User: Which surface does this antibody Fv cover on its target, a BRCT domain-containing protein from Limosilactobacillus fermentum?

Target: MKRTGLQLLAFSNEIVLFTGTLTGYTRSEAQQLVLTAGGRVLNYCSSTVTLLVVGVIDKGLFEPPTTHKLTWALTHEIKLIGEAEFKQLIQNS

Starting design: VH: QVQLQESGPGLVKPSETLSLTCTVSGGYDEYIRWSWIRQPPGKGLEWIGYIFGTTVTKYNPSLKSRVTISVDTAKNQFSLNLNSVTAADTAVYYCARLELKLEIVPGPDPDLNVWGQGTPVTVSS VL: DIVMTQSPLSLPVTPGEPASMSCRSSQSSPYPSGIEYLDWYLQKPGQSPQLLIYLVSNRASGVSDRFSGSGSGTNFTLKISRVEAEDVGVYYCMQDGEFTLTFGPGTKVDIK

A model of the two together, with the target as the first chain:
């Protein structure tokens, strides 16, 4: 059974950017799941991004590690979700 | 255990700059929103602003033109500068460690949000 | 700018009985996940505020199960199932979902 345009998919109207490492998905798998759930994906910071999915961020030994994308998203007030929320959205699609 | 201690002058003259420092002991973490909140006498809490990491600042729109928050990671300190103070800026000033919430159900952490004891500041001639 | 309101502003209570207070935001903060960033703080007399409830309904570590939070959208409620003398203080709600933080005006809980 195919879902219709009367019912929004989990990522409808979302343009998703990823940062950090997801424990349950490769980047390619996570991006494909977004596409299947009606969203779009980008690989770079852009004013069109609507959602940043944040995975585990590795700290460097010589500097405090905040990813460029996370700092950018907070500065530009892009909404953030963690991997648990990402999994929940995918399961409900 | 993380502890926060405010320091700075308790009396500031009108039109001058209020400068406070918060010293963090027990661990500094760049994934925290290091925050300033104040409470005028007999009134409620007012969020002033935070710094995330060393560069991302967010400020209460009503104070934004007068406030600067900065970090000195070498000293495990973050600071508040509030310019051009008036009697309305008389308050107890708190620093606080507020986590960035990215999970639906975060694990138990006794230091999830930690506040300093507060430091009273009076603006008077 | 989000405005938070709380009701009542003053809540006299009798130990052993239930108490309830509300918090309202001027706008909802929709996240695709359905998460609502609404916290409750308690400031006991002479103390710094302490986190009581986070993300609407989760009790902070060490908080009695007498406290429960609920609500969605723009309307949120904090309940105390059996009030104790140590519950006296001012209860603040705070929204944390719009990159800036906003406290409500507080509900002062006091013994009758």
């Amino acid at each position: 059974m195919k879902r219709t345009g009367l019912q929004l998919l989990a990522f409808s109207n979302e343009i998703v950017l990823f940062t950090g490492t997801l424990t349950g998905y490769t980047r390619s798998e996570a991006q494909q799941l977004v596409l299947t759930a009606g969203g779009r994906v980008l690989n770079y910071c852009s004013s069109t991004v609507t959602l940043l999915v944040v995975g585990v961020i590795d700290k460097g030994l010589f500097e405090p590690p905040t990813t460029h994308k996370l700092t950018w998203a907070l500065t530009h007030e892009i909404k953030l979700i963690g991997e648990a929320e990402f999994k929940q959205l995918i399961q409900n699609s | 255990q993380v502890q926060l201690q405010e320091s700075g002058p308790g009396l500031v003259k009108p039109s001058e700059t209020l400068s406070l420092t918060c010293t963090v002991s027990g661990g500094y973490d760049e994934y925290i929103r290091w925050s300033w909140i104040r409470q005028p006498p007999g009134k409620g809490l007012e969020w002033i602003g935070y710094i995330f990491g060393t560069t991302v600042t967010k400020y209460n729109p009503s104070l934004k033109s007068r406030v600067t928050i900065s970090v000195d990671t070498a000293k495990n300190q973050f600071s508040l500068n509030l310019n051009s103070v008036t009697a309305a800026d008389t308050a107890v000033y708190y620093c606080a460690r507020l986590e960035l919430k990215l999970e639906i159900v975060p694990g138990p952490d006794p230091d999830l949000n930690v506040w300093g004891q507060g430091t009273p500041v009076t603006v008077s001639s | 700018d989000i405005v938070m309101t709380q009701s009542p502003l003053s809540l006299p209570v009798t130990p052993g009985e239930p108490a309830s207070m509300s918090c309202r935001s001027s706008q909802s903060s929709p996240y695709p996940s359905g998460i609502e960033y609404l916290d409750w703080y308690l400031q006991k007399p002479g103390q710094s505020p302490q986190l009581l409830i986070y993300l609407v309904s989760n009790r902070a570590s060490g908080v009695s199960d007498r406290f429960s939070g609920s609500g969605s959208g723009t309307n949120f409620t904090l309940k105390i199932s059996r009030v104790e003398a140590e519950d006296v203080g001012v209860y603040y709600c705070m929204q944390d979902g719009e990159f800036t933080l906003t406290f409500g005006p507080g509900t002062k809980v006091d013994i009758k």

Reply: It covers a helical face bearing target L70, T71 and L74, the adjoining E77–L80 stretch, a loop holding I57 and K59, and the helix around E85. Numbering runs sequentially along each chain. All structures and binding effects here are computed, not measured.

User: What does heavy-chain V56D do?

Reply: The variant is predicted to bind far more weakly, with no reliable placement on the target. The valine in CDR-H2 rests against target T71 and L74, and a charged aspartate probably suits that largely nonpolar spot poorly. The starting sequence remains the working design.

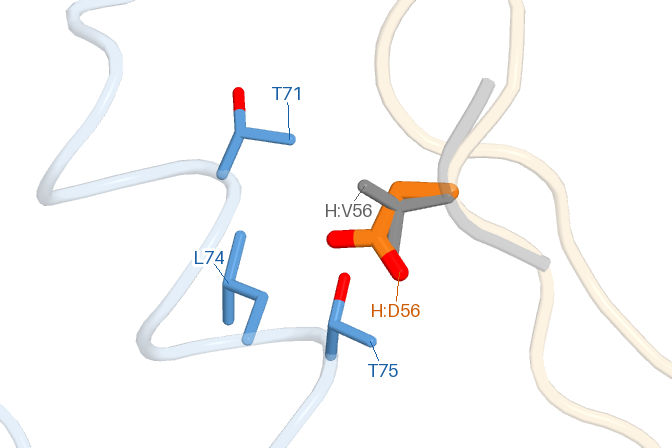
Heavy-chain V56D overlaid on the earlier pose near target T71, L74 and T75, with the old side chain gray, the new one orange and target residues blue. Only one of the repeated predictions is pictured each time, with dashes for its possible hydrogen bonds; some don't hold up in repeat predictions, and the text doesn't count them.

User: And heavy-chain F52V + light-chain P30I + light-chain Y31F?

Reply: These are expected to reduce affinity sharply, and the binding geometry becomes uncertain. In the working design, heavy-chain F52 covers target T66, L70 and L74, while light-chain P30 hydrogen-bonds through its backbone to target K79 and light-chain Y31 leans against that lysine. Both sites change, so no single replacement can be blamed.

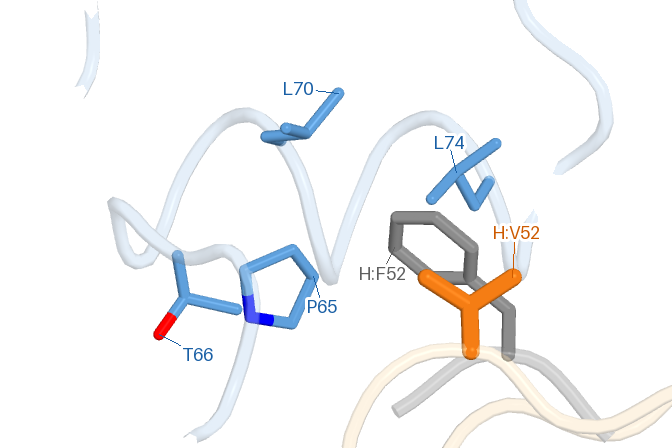
Heavy-chain F52V beside target P65, T66, L70 and L74.

User: What about light-chain Y31S?

Reply: It is predicted to bind more tightly and becomes the working design. The tyrosine's contact with target K79 gives way to a serine hydrogen bond with target E85. Nearby in CDR-L1, S33 also gains hydrogen bonds to E85, and P32 reaches target I81. The smaller side chain seems to let the loop offer its donors to the carboxylate.

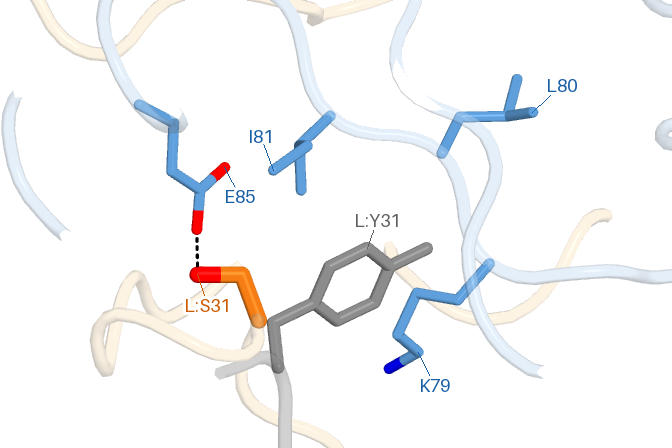
Light-chain Y31S with target K79, L80, I81 and E85.

User: How does heavy-chain G53N + heavy-chain P106L + light-chain P32L fare?

Reply: Predicted binding is weaker, so the working design stays. Heavy-chain N53 adds a hydrogen bond to target T71, and position 106 makes no lasting contact either way. Light-chain L32 leaves target I81, keeps L51 and reaches F11, E14 and L89. These contacts do not explain the decline; replacing glycine and prolines may disturb loop shapes.

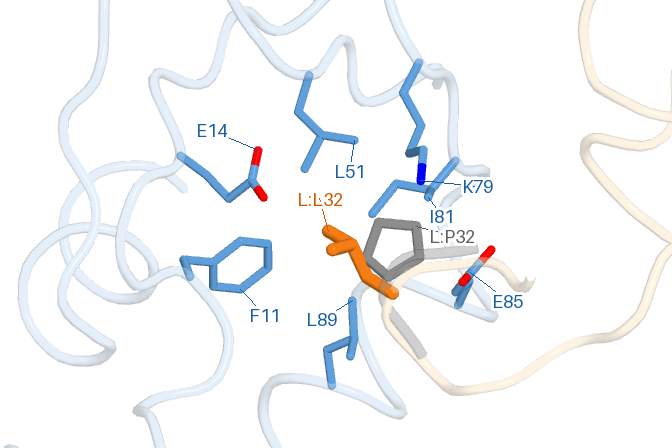
Light-chain P32L among target F11, E14, L51, K79, I81, E85 and L89.

User: What happens with heavy-chain V56I + L100F + L102A?

Reply: A large drop in affinity is expected, and no dependable pose emerges. Heavy-chain V56 sits against target T71 and L74, and heavy-chain L100 grazes target L80. Heavy-chain L102 meets target V54 and L80, with a backbone hydrogen bond to G82. Crowding at the first two positions or lost nonpolar contact at the third could each contribute.

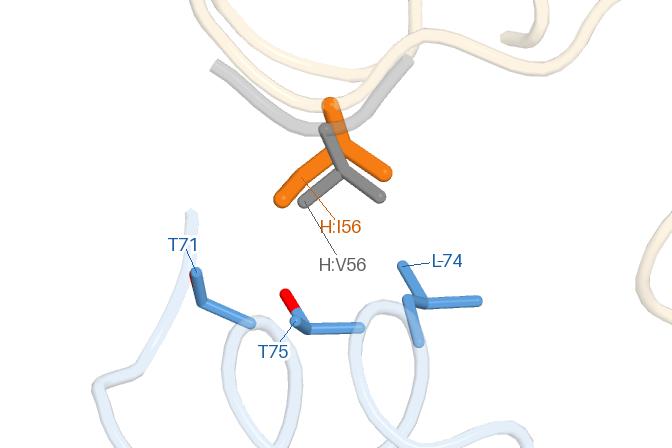
Heavy-chain V56I beside target T71, L74 and T75.

User: And heavy-chain E30G + Y31L + L100S?

Reply: This variant is predicted to bind more weakly and is not kept. Heavy-chain position 30 stays marginal, L31 only brushes target I57 where tyrosine lay against it, and S100 loses a faint contact with target L80. The pose shifts, bringing heavy-chain D29 near the like-charged target D58 and breaking hydrogen bonds to the backbone of target T75 and G82. That rearrangement plausibly accounts for the loss.

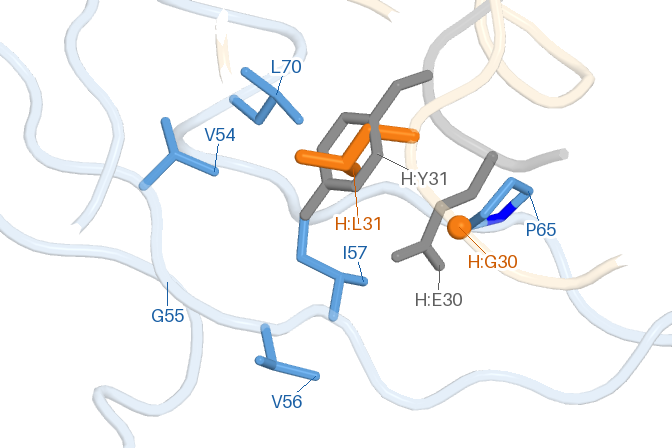
Heavy-chain Y31L + E30G near target V54, G55, V56, I57, P65 and L70.

User: What comes of heavy-chain Y31T + heavy-chain E103L + light-chain F99Y?

Reply: Together they are expected to enhance affinity, and all enter the working design. Heavy-chain T31 trades target I57 for contact and a hydrogen bond with K59, which also gains a salt bridge from heavy-chain D29. Heavy-chain L103 has no stable contact, where glutamate skimmed target A84. Light-chain Y99 keeps target L74 and E77 and hydrogen-bonds to the I78 backbone. Engaging K59 may help, but the credit cannot be divided.

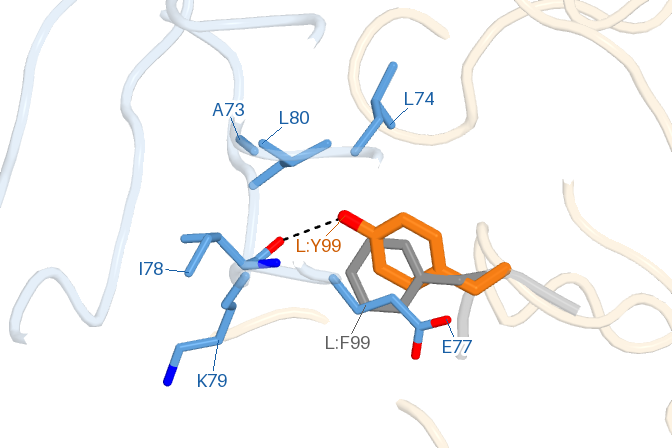
Light-chain F99Y with target A73, L74, E77, I78, K79 and L80.

User: What about heavy-chain I104K + light-chain E98H + light-chain Y99F?

Reply: Tighter binding is predicted, making this the working design. Light-chain F99 gives up the hydrogen bond to target I78 but adds L80 to its contacts with L74 and E77. Light-chain H98 drops glutamate's slight contact with those leucines, and heavy-chain position 104 stays off the target. Heavy-chain L103 now reaches target V54. A better nonpolar fit is one possible reason.

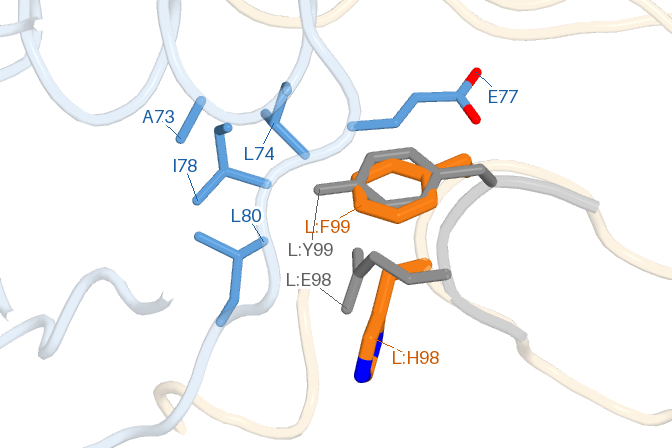
Light-chain Y99F + E98H near target A73, L74, E77, I78 and L80.

User: And heavy-chain Y50K + light-chain S33N + light-chain F99Y?

Reply: The variant is predicted to bind much more weakly, with no trustworthy pose. Heavy-chain Y50 lies at the edge of target L74, light-chain S33 hydrogen-bonds to target E85 and touches L89, and light-chain F99 spans target L74, E77 and L80. A charge beside leucine, or a larger group at the serine's site, could be disruptive.

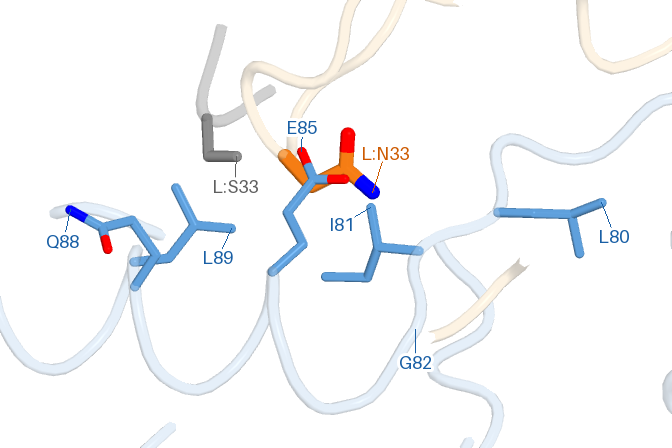
Light-chain S33N overlaid on the earlier pose near target L80, I81, G82, E85, Q88 and L89.

User: What does light-chain F99Y do alone?

Reply: It is expected to reduce affinity. Tyrosine keeps target E77 but loses L74 and L80, suggesting that its hydroxyl draws the ring away from the leucines in this setting. The earlier gain that included tyrosine may therefore have come from the accompanying replacements.

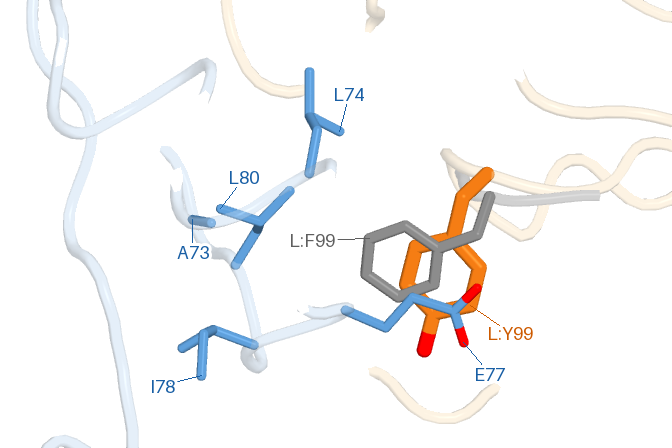
Light-chain F99Y beside target A73, L74, E77, I78 and L80.

User: And light-chain F99M?

Reply: Weaker binding is predicted, so phenylalanine stays. Methionine holds target L74 and E77 but misses L80. Heavy-chain V56 also loses target L74, and heavy-chain K58 its hydrogen bond to the T75 backbone. A flexible side chain apparently supports this region less well than the flat ring.

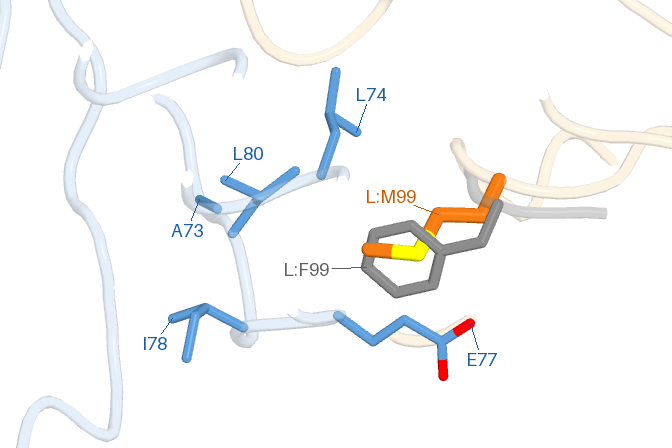
Light-chain F99M beside target A73, L74, E77, I78 and L80.

User: How about heavy-chain D29W + heavy-chain L100M + light-chain S33N?

Reply: Expected affinity falls steeply, and the complex cannot be modelled with confidence. Tryptophan cannot form heavy-chain D29's salt bridge with target K59. The other replacements alter heavy-chain L100, against target L70, and light-chain S33, bonded to target E85. Both variants carrying S33N fare badly, though neither isolates it.

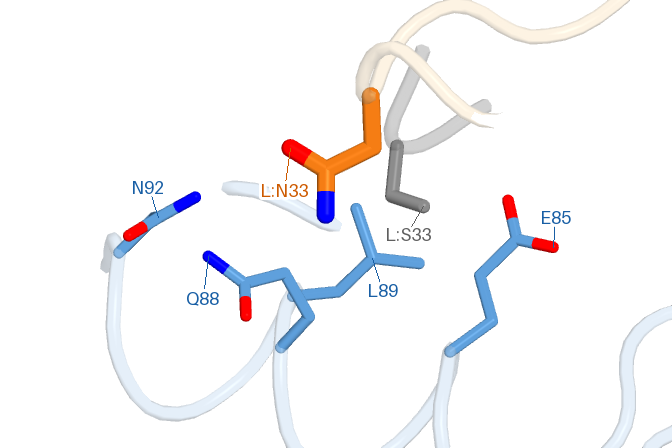
Light-chain S33N overlaid on the earlier pose near target E85, Q88, L89 and N92.

User: What about heavy-chain F52W + L100N + L102I?

Reply: This combination is predicted to bind far more weakly. Heavy-chain W52 keeps target L70 and L74 but exchanges T71 for L80, which light-chain F99 loses. Heavy-chain N100 lets go of target L70, and I102 retains L80 but loses V54. The salt bridge to target K59 passes from heavy-chain D29 to E30. Poorer coverage of the nonpolar center is a likely cause.

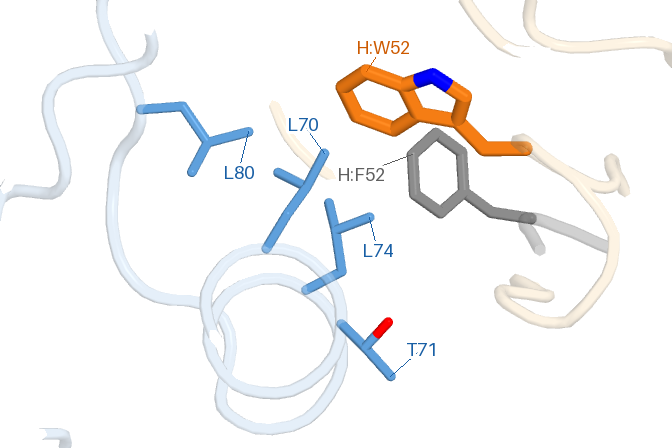
Heavy-chain F52W with target L70, T71, L74 and L80.

User: And heavy-chain K58H + heavy-chain L102G + light-chain P32L?

Reply: They are expected to reduce affinity, leaving the working design unchanged. Heavy-chain H58 keeps the hydrogen bond to target L74's backbone but loses the one to T75 and the E77 salt bridge. Heavy-chain G102 abandons target V54 and L80. Light-chain L32 swaps target K79 and I81 for E14 and L51. The heavy-chain losses seem sufficient, although their shares are unknown.

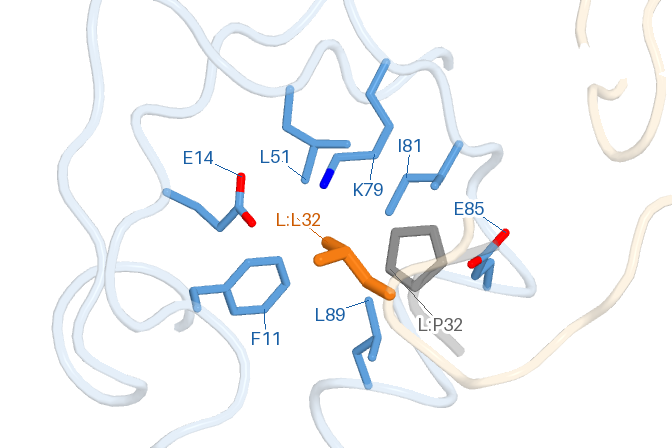
Light-chain P32L among target F11, E14, L51, K79, I81, E85 and L89.

User: What does light-chain P32M do?

Reply: Predicted affinity is about the same, and proline is retained. Methionine keeps target K79 and L89, loses I81, reaches F11, E14 and L51, and makes a backbone hydrogen bond to E85. Wider contact brings no clear benefit, perhaps because it costs proline's rigidity.

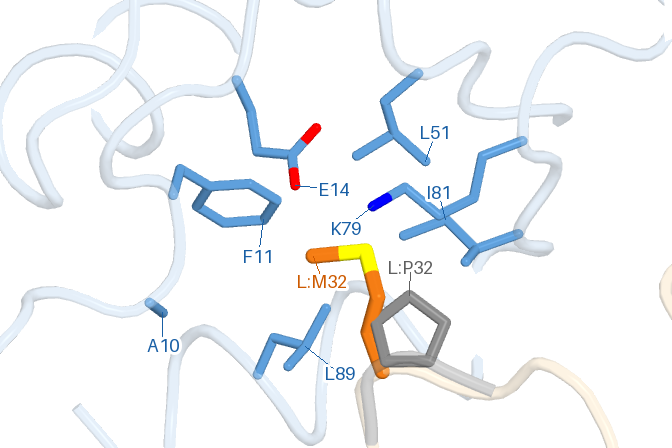
Light-chain P32M among target A10, F11, E14, L51, K79, I81 and L89.

User: And light-chain I35V?

Reply: It is predicted to bind about as tightly, so isoleucine stays. Both side chains lie against target E85, suggesting that the extra methylene contributes little.

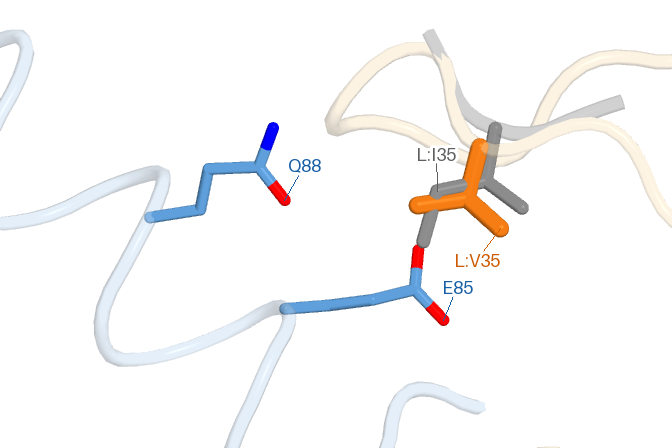
Light-chain I35V beside target E85 and Q88.

User: How does heavy-chain F52V fare alone?

Reply: The variant is predicted to bind more weakly and is set aside. Phenylalanine spans target L70, T71 and L74, whereas valine reaches only L74. Heavy-chain L103 also loses target V54, and light-chain F99 loses L80. Valine appears too short to cover this helical face.

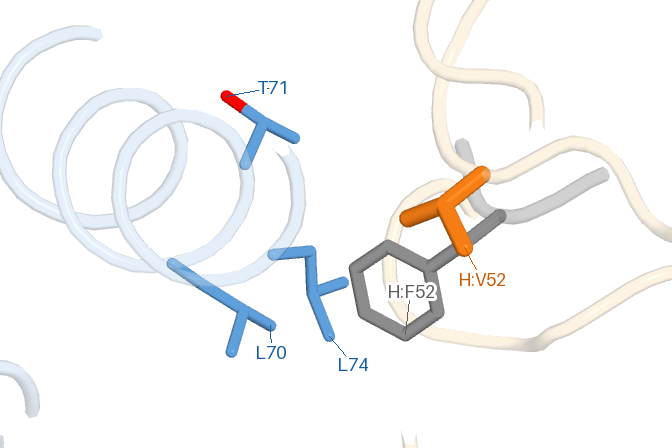
Heavy-chain F52V beside target L70, T71 and L74.

User: What about heavy-chain T31L + T55E + V105L?

Reply: These are expected to enhance affinity and join the working design. Heavy-chain L31 keeps target I57 and K59, though without threonine's hydrogen bond, and position 55 stays off the target. Heavy-chain L105 reaches target A84 and E85, where valine made no lasting contact. Light-chain S33 trades target L89 for a backbone hydrogen bond to Q88. The longer reach at 105 may help, but it is not isolated. Leucine at 31 also appears in a variant predicted to be weaker, so context probably matters.

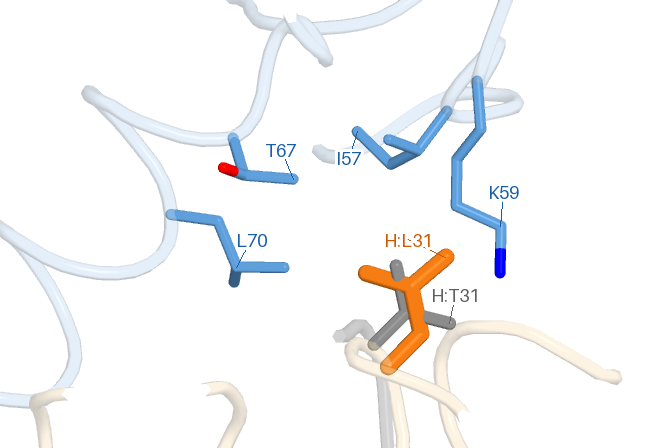
Heavy-chain T31L with target I57, K59, T67 and L70.

User: Which design is best overall?

Reply: That last variant, which is predicted to bind far more tightly than the start and has a confidently modelled interface. It carries heavy-chain Y31L + T55E + E103L + I104K + V105L and light-chain Y31S + E98H.

Final design: VH: QVQLQESGPGLVKPSETLSLTCTVSGGYDELIRWSWIRQPPGKGLEWIGYIFGTEVTKYNPSLKSRVTISVDTAKNQFSLNLNSVTAADTAVYYCARLELKLLKLPGPDPDLNVWGQGTPVTVSS VL: DIVMTQSPLSLPVTPGEPASMSCRSSQSSPSPSGIEYLDWYLQKPGQSPQLLIYLVSNRASGVSDRFSGSGSGTNFTLKISRVEAEDVGVYYCMQDGHFTLTFGPGTKVDIK

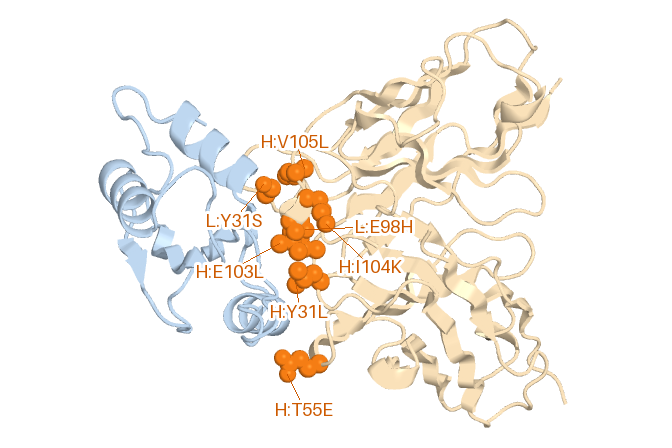
The final complex, with the target pale blue, the binder pale orange and side chains that differ from the start as orange spheres.

User: What does this target want from a binder?

Reply: The predictions favor nonpolar cover over target V54, L70, L74 and L80. The clearest preferences are phenylalanine at heavy-chain 52 and light-chain 99, and valine over aspartate at heavy-chain 56. Leucines at heavy-chain 100, 102 and 103 fill out this center, with 31 and 105 at its edges, though their evidence comes from combined replacements.

Around the center, the predictions favor matched polar partners: small hydroxyl side chains at light-chain 31 and 33 for target E85, lysine at heavy-chain 58 for target E77 and the nearby backbone, and aspartate at heavy-chain 29 for target K59. Of these, only light-chain S31 is tested alone. Light-chain 32 tolerates methionine, and 35 valine.

They argue against a negative charge at heavy-chain 56, shrinking heavy-chain 52, tyrosine at light-chain 31, and tyrosine or methionine at light-chain 99 in the later designs. Less certainly, they disfavor replacing light-chain S33 or heavy-chain L100 and L102.